Designing an antibody Fv against a bacterial core-binding domain

This site on a bacterial core-binding (CB) domain-containing protein poses a mixed chemical problem. A binder has to cover a helix surface of alanine and glycine, fit around the aromatic residues where that helix ends, and accommodate the arginines and lysine nearby.

Target sequence: MSALLRTKFTNHMTLRGFSPKTKEAYIGTVARLAGYFHKSPDRLSNDQIQAYLLHLINERKLAWSSVNVVFSGLRCFYSNVLKWDKTLFHIPPRSGQKKLPKLLSLEQVHRKLKATAYKKIN

Starting Fv: VH: QVQLKESGPGLVQPSQTLSLTCTVSGFSLTDHAVNWVRQATGRGLEWMGGVAPAGDKHYNSALKSRLTITRDTSKSQVFLKMHSLQSEDTATYYCARVEFDVDTEIFYMDAWGQGTTVTVSS VL: DIQMTQSPASLSASLGETVTIECRASEDIDGDLAWYQQKPGKSPQLLIYNADKLHTGVPSRFSGSGSGTQYSLKINSLQSEDVASYFCQHSDYDEGTFGGGTKLELK

The two are predicted to dock like this:
Amino acid sequence: MSALLRTKFTNHMTLRGFSPKTKEAYIGTVARLAGYFHKSPDRLSNDQIQAYLLHLINERKLAWSSVNVVFSGLRCFYSNVLKWDKTLFHIPPRSGQKKLPKLLSLEQVHRKLKATAYKKIN
Amino acid sequence: QVQLKESGPGLVQPSQTLSLTCTVSGFSLTDHAVNWVRQATGRGLEWMGGVAPAGDKHYNSALKSRLTITRDTSKSQVFLKMHSLQSEDTATYYCARVEFDVDTEIFYMDAWGQGTTVTVSS
Amino acid sequence: DIQMTQSPASLSASLGETVTIECRASEDIDGDLAWYQQKPGKSPQLLIYNADKLHTGVPSRFSGSGSGTQYSLKINSLQSEDVASYFCQHSDYDEGTFGGGTKLELK
């Protein structure tokens, strides 16, 4: 992340009254995302951020609370520093909420394929 | 114990394509980037390119037109192909693991292979 | 593109001496600099990252310093195993640039 983006994010979080520990965690979250792709975070798409969150769940096997900190930090950065109108990446609900049956809809699969094709341009 | 090992032909003819393999152990290619670096006699180290944990590739602009880096994460292998070899491509070729320091956001190569020497001669 | 200029190109020193190797960037790199050691016939090894942080297992006689465009590697109390070539490197997301190297020999 550029020094400019880091400063903007830090200043935003200070103005929101975030603790030093939360600011450090959120800065680290954006840094790790950028390191995962070897790209500045302002060049990443919703689909790339979603793939990163999925990587944390499936490959790194992080606990839900840890993934939620990452998700919260990324939503904060993209919404407030990069000024995205809305973020389209998500994580599953905490395991205490059960929804049956748990099947991916055809609509969800098509959405994922469409977003992947869209990203190849940039 | 992190290990990287380069393999490939030691002698190639001009205009041929170089194919090298980097086999890694002790880490996942989805967790660390891998760079290719070469060292010609009488010249220093030259970064050639790399592949990010996400699979994105980055190339030295001077080599980009004839260089392709790919990987097979299930086999823990990274591949280098370089077309149109010339005598100036005679070098020792290294692969190296990239580490990322979250606090400073610095990339550095903390583990290197032993290198493989490639001679391009008529 | 950032250029890294390393000096001297070669250096001779006696055991126990303190030596300094310089690295100059064409632009401010804000401490994004690593130092590598390459002993004769061996692959490079990381010494220092972030300009001044020692990699695990590197003897404390090595130190790095600098800021902006000017960086230094210092070797206190030179030992025979320090005979090597030394390289600085700046890297970012899209590329890495090495200095030209400094070959250190015993006198």

All structures and outcomes here are computed rather than measured, with each edit's effect inferred from how a predictive model rates the interface. H: and L: mark the binder's heavy and light chains, and unprefixed residues belong to the target. Numbering is sequential along each chain and follows no antibody scheme.

At the start, CDR-H2 lies against Tyr36 through Lys39, CDR-H3 follows the helix around Ala31 and reaches Met1 and Arg6, and CDR-L3 meets the loop from His38 to Arg43. Each trial modifies the current lead, initially this Fv, and is compared with it.

1. H:P53N with L:Y93F is predicted to be harmful. H:Asn53 keeps the proline's contact with Tyr36 and adds a backbone hydrogen bond to it. L:Phe93 still rests against Ala34, His38, Lys39 and Ser40, but has no hydroxyl to bond to the Met1 backbone. Losing that bond or the proline's rigidity could explain the result, and neither edit is kept.

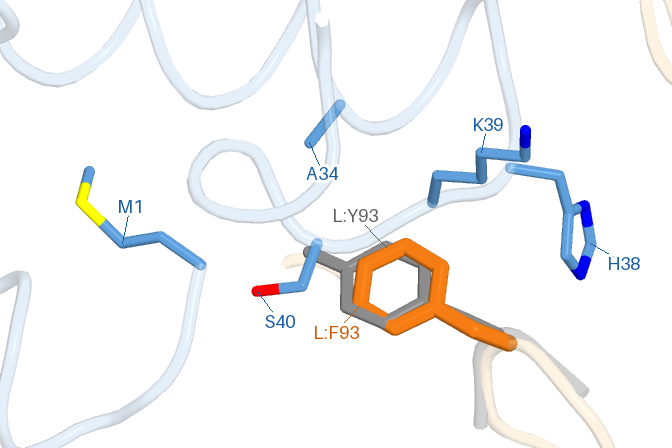
L:Y93F beside Met1, Ala34 and His38 to Ser40, with the old side chain gray, the new one orange and target residues blue. Dashes in these pictures mark polar contacts in a single prediction; a bond that most other predictions lack is treated as absent in the text.

2. H:A54I with H:V102T is predicted to be severely damaging. In the current lead, H:Ala54 nestles against Tyr36 and Phe37, bonding backbone to backbone with Tyr36, while H:Val102 touches Gly28 and Arg32. The variant cannot be placed reliably, so crowding by isoleucine and a poor fit for polar threonine remain conjectures.

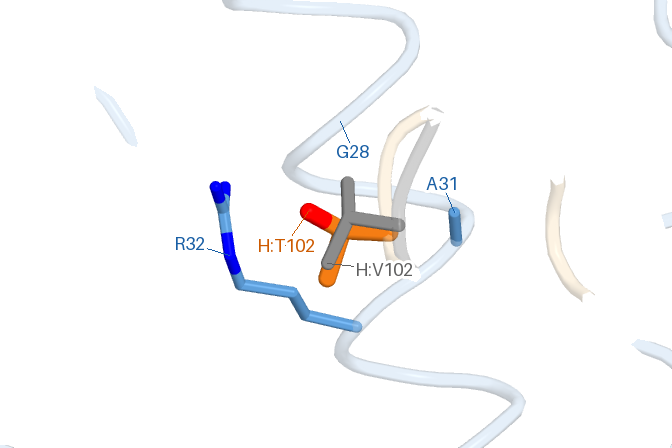
H:V102T near Gly28, Ala31 and Arg32, with the variant overlaid on the earlier design's pose.

3. Combining H:A52Y and H:F107L is predicted to weaken binding. Both positions still touch His38, but H:Tyr52 loses Phe37 and H:Leu107 loses Gly35. The salt bridge from H:Asp56 to Lys39 also disappears, as do the L:Tyr93 contacts with Met1 and Ser40. Such scattered losses suggest that the pair shifts how the Fv sits.

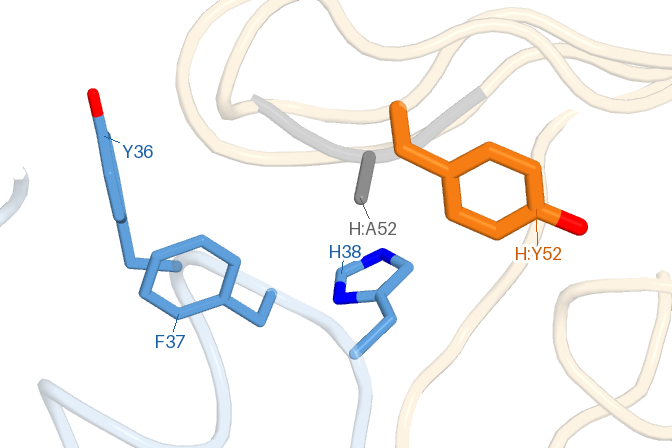
H:A52Y beside Tyr36, Phe37 and His38.

4. H:P53W with L:Y93M is predicted to be very harmful. The edits put a bulky indole where proline meets Tyr36, and remove the ring and hydroxyl through which L:Tyr93 spans the His38 loop and Met1. No dependable binding geometry emerges, so the damage cannot be traced to either one.

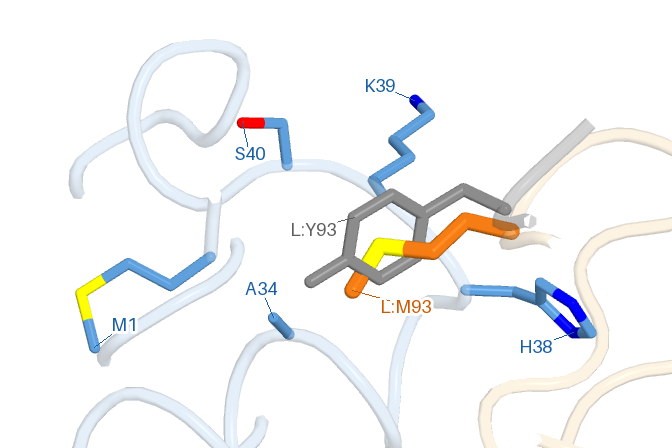
L:Y93M with Met1, Ala34, His38, Lys39 and Ser40.

5. H:V98D, in CDR-H3, is predicted to strengthen binding. Valine only grazes His38, whereas aspartate forms a hydrogen bond with it. A carboxylate is a natural partner for an imidazole, which plausibly explains the gain. This variant becomes the current lead.

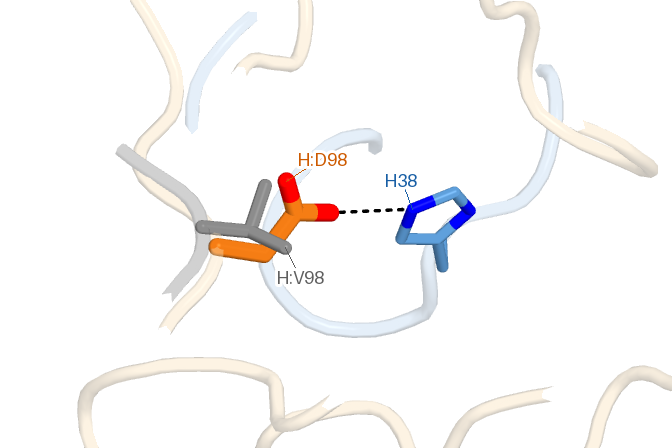
H:V98D next to His38.

6. Together, H:A54I and L:Y93E are predicted to weaken binding sharply. The modelled complex is too uncertain to show what replaces the alanine's fit against Tyr36 and Phe37 or the tyrosine's broad contact around His38. H:A54I now features in two large losses, which makes it suspect, although neither tests it alone.

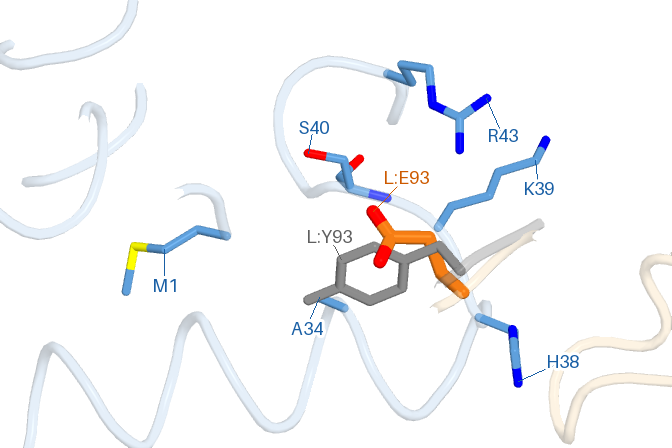
L:Y93E near Met1, Ala34, His38 to Ser40 and Arg43, with the variant superimposed on the earlier design's pose.

7. The CDR-H3 pair H:D103Q and H:E105Y is predicted to be damaging. H:Gln103 gains a hydrogen bond from its backbone to Arg6, which the aspartate hardly reaches in the current lead. H:Tyr105 lies against Met1, Arg6, Ile27 and Ala31 and bonds to the Ile27 backbone, but the glutamate's salt bridge to Arg6 and bond to the Met1 backbone are gone. The added contact probably cannot repay removing two negative charges near an arginine.

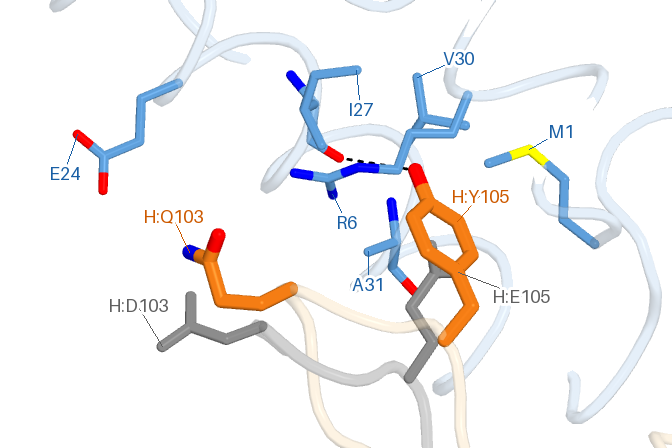
H:E105Y and H:D103Q among Met1, Arg6, Glu24, Ile27 and Ala31.

8. On its own, H:P53Y is predicted to be highly damaging. Tyrosine retains the contact with Tyr36, bonds to its backbone and also reaches Gly35, so the contacts do not explain the loss. Proline may hold CDR-H2 in a useful shape, an idea consistent with trials 1 and 4.

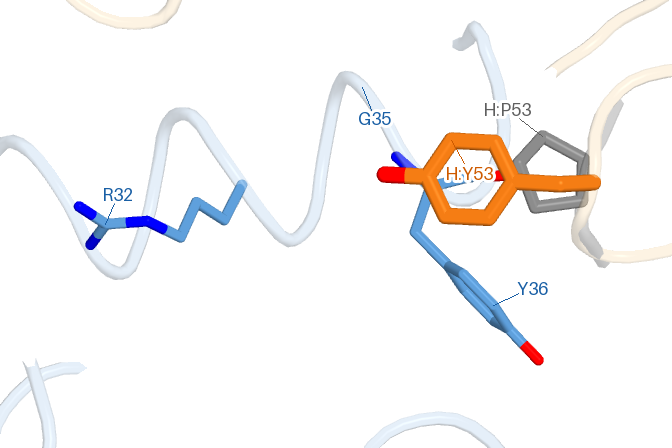
H:P53Y beside Arg32, Gly35 and Tyr36.

9. L:D94Q is predicted to weaken binding. The CDR-L3 aspartate forms a salt bridge with Arg43, while neutral glutamine gives this up and merely brushes His38. With no other edit involved, the missing charge pair is the likeliest cause.

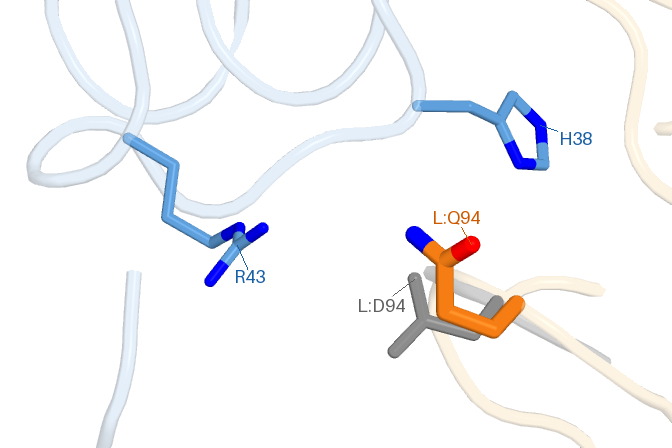
L:D94Q with His38 and Arg43.

10. H:H58N with H:F107P is predicted to be strongly harmful. H:His58 leans on His38 and bonds to its backbone, but asparagine makes only glancing contact. H:Pro107 still touches His38, as the phenylalanine does, and H:Ala33 gains a contact there too. Either the lost ring in CDR-H2 or proline's constraint on the CDR-H3 backbone could be responsible.

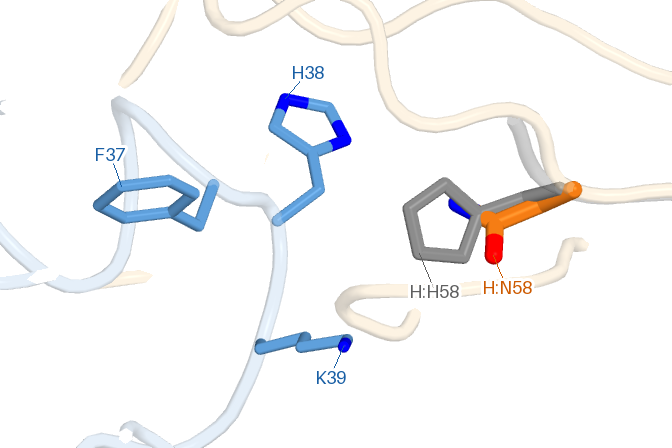
H:H58N near Phe37, His38 and Lys39.

11. The CDR-H2 pair H:D56N and H:H58Y is predicted to be advantageous. H:Asn56 gives up the salt bridge to Lys39, instead settling against Phe37 and bonding to its backbone. H:Tyr58 keeps a ring against His38 but loses the histidine's hydrogen bond. An amide can donate a hydrogen bond where a carboxylate cannot, which may suit this helix end, though the two contributions cannot be separated. Both edits join H:V98D in the current lead.

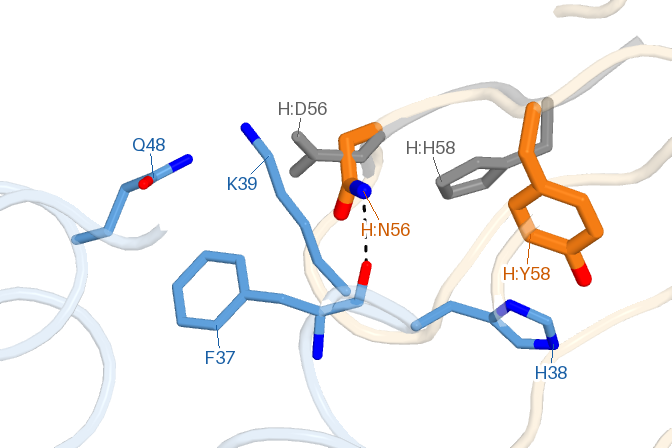
H:D56N and H:H58Y with Phe37, His38, Lys39 and Gln48.

12. L:Y93L is predicted to be harmful. Leucine preserves the bond from its own backbone to His38 and the packing along His38 to Ser40, but loses Ala34 and the hydrogen bond to Met1. Elsewhere, H:Asp98 loses its bond to His38 and H:Asp103 approaches the like-charged Glu24, while H:Thr30 picks up Glu59. Tyrosine's reach appears to help seat the wider interface.

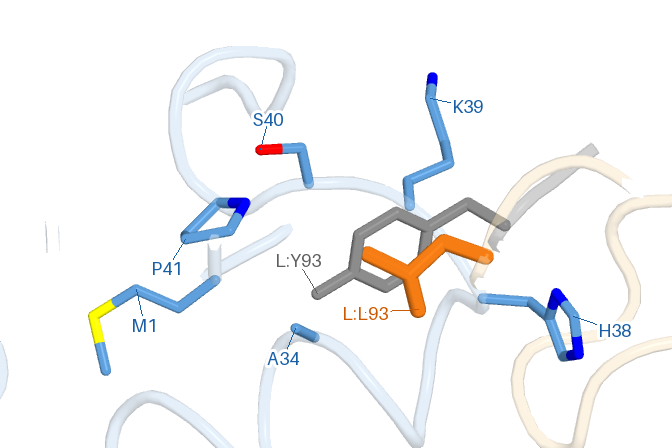
L:Y93L beside Met1, Ala34 and His38 to Pro41.

13. H:D98F with L:Y93L is predicted to weaken binding greatly. The leucine makes the same reduced contacts as in trial 12, and H:Phe98 presses against His38 in place of the aspartate's hydrogen bond. Since L:Y93L alone costs less, the extra damage points to phenylalanine, perhaps too bulky for a position that accepts valine and aspartate.

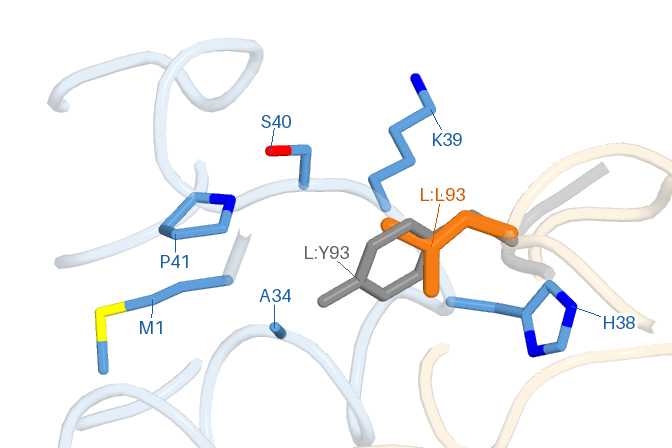
L:Y93L in this variant, with Met1, Ala34 and His38 to Pro41.

14. H:D98V with H:F100Y is predicted to be helpful. The restored valine has no stable target contact, and H:Val102 loses Gly28. H:Tyr100, however, keeps the phenylalanine's packing over Ala31 and Gly35 and adds a hydrogen bond to the Ala31 backbone. That bond may outweigh the one lost to His38, but H:F100Y is not tested alone. Both edits are carried forward.

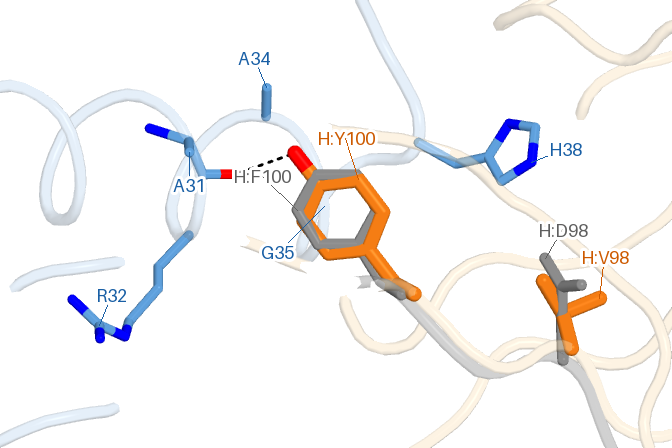
H:F100Y and H:D98V with Ala31, Arg32, Ala34, Gly35 and His38.

The best design overall comes from trial 14 and differs from the start by H:D56N, H:H58Y and H:F100Y. Its interface is modelled with confidence, and it is predicted to bind far better than the starting Fv.

Final Fv: VH: QVQLKESGPGLVQPSQTLSLTCTVSGFSLTDHAVNWVRQATGRGLEWMGGVAPAGNKYYNSALKSRLTITRDTSKSQVFLKMHSLQSEDTATYYCARVEYDVDTEIFYMDAWGQGTTVTVSS VL: DIQMTQSPASLSASLGETVTIECRASEDIDGDLAWYQQKPGKSPQLLIYNADKLHTGVPSRFSGSGSGTQYSLKINSLQSEDVASYFCQHSDYDEGTFGGGTKLELK

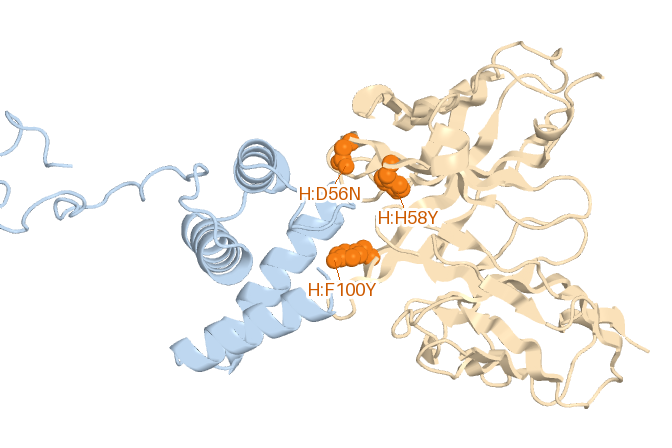
The whole final complex, with the target pale blue, the binder pale orange and side chains that differ from the start as orange spheres.

Against this target, the predictions favor side chains that combine packing with a hydrogen bond to the target's backbone: H:Tyr100 at Ala31, H:Asn56 at Phe37, and L:Tyr93 between the His38 loop and Met1. They also favor designs with aromatic H:Tyr58 and H:Phe107 around His38, and acidic H:Glu105 and L:Asp94 facing Arg6 and Arg43. The salt bridge to Lys39 appears dispensable. Near Tyr36 and Phe37, the preferred designs keep compact H:Ala52, H:Pro53 and H:Ala54, while either H:Val98 or H:Asp98 fits beside His38. The predictions argue against adding bulk at those positions, neutralizing the two arginine partners, or replacing L:Tyr93.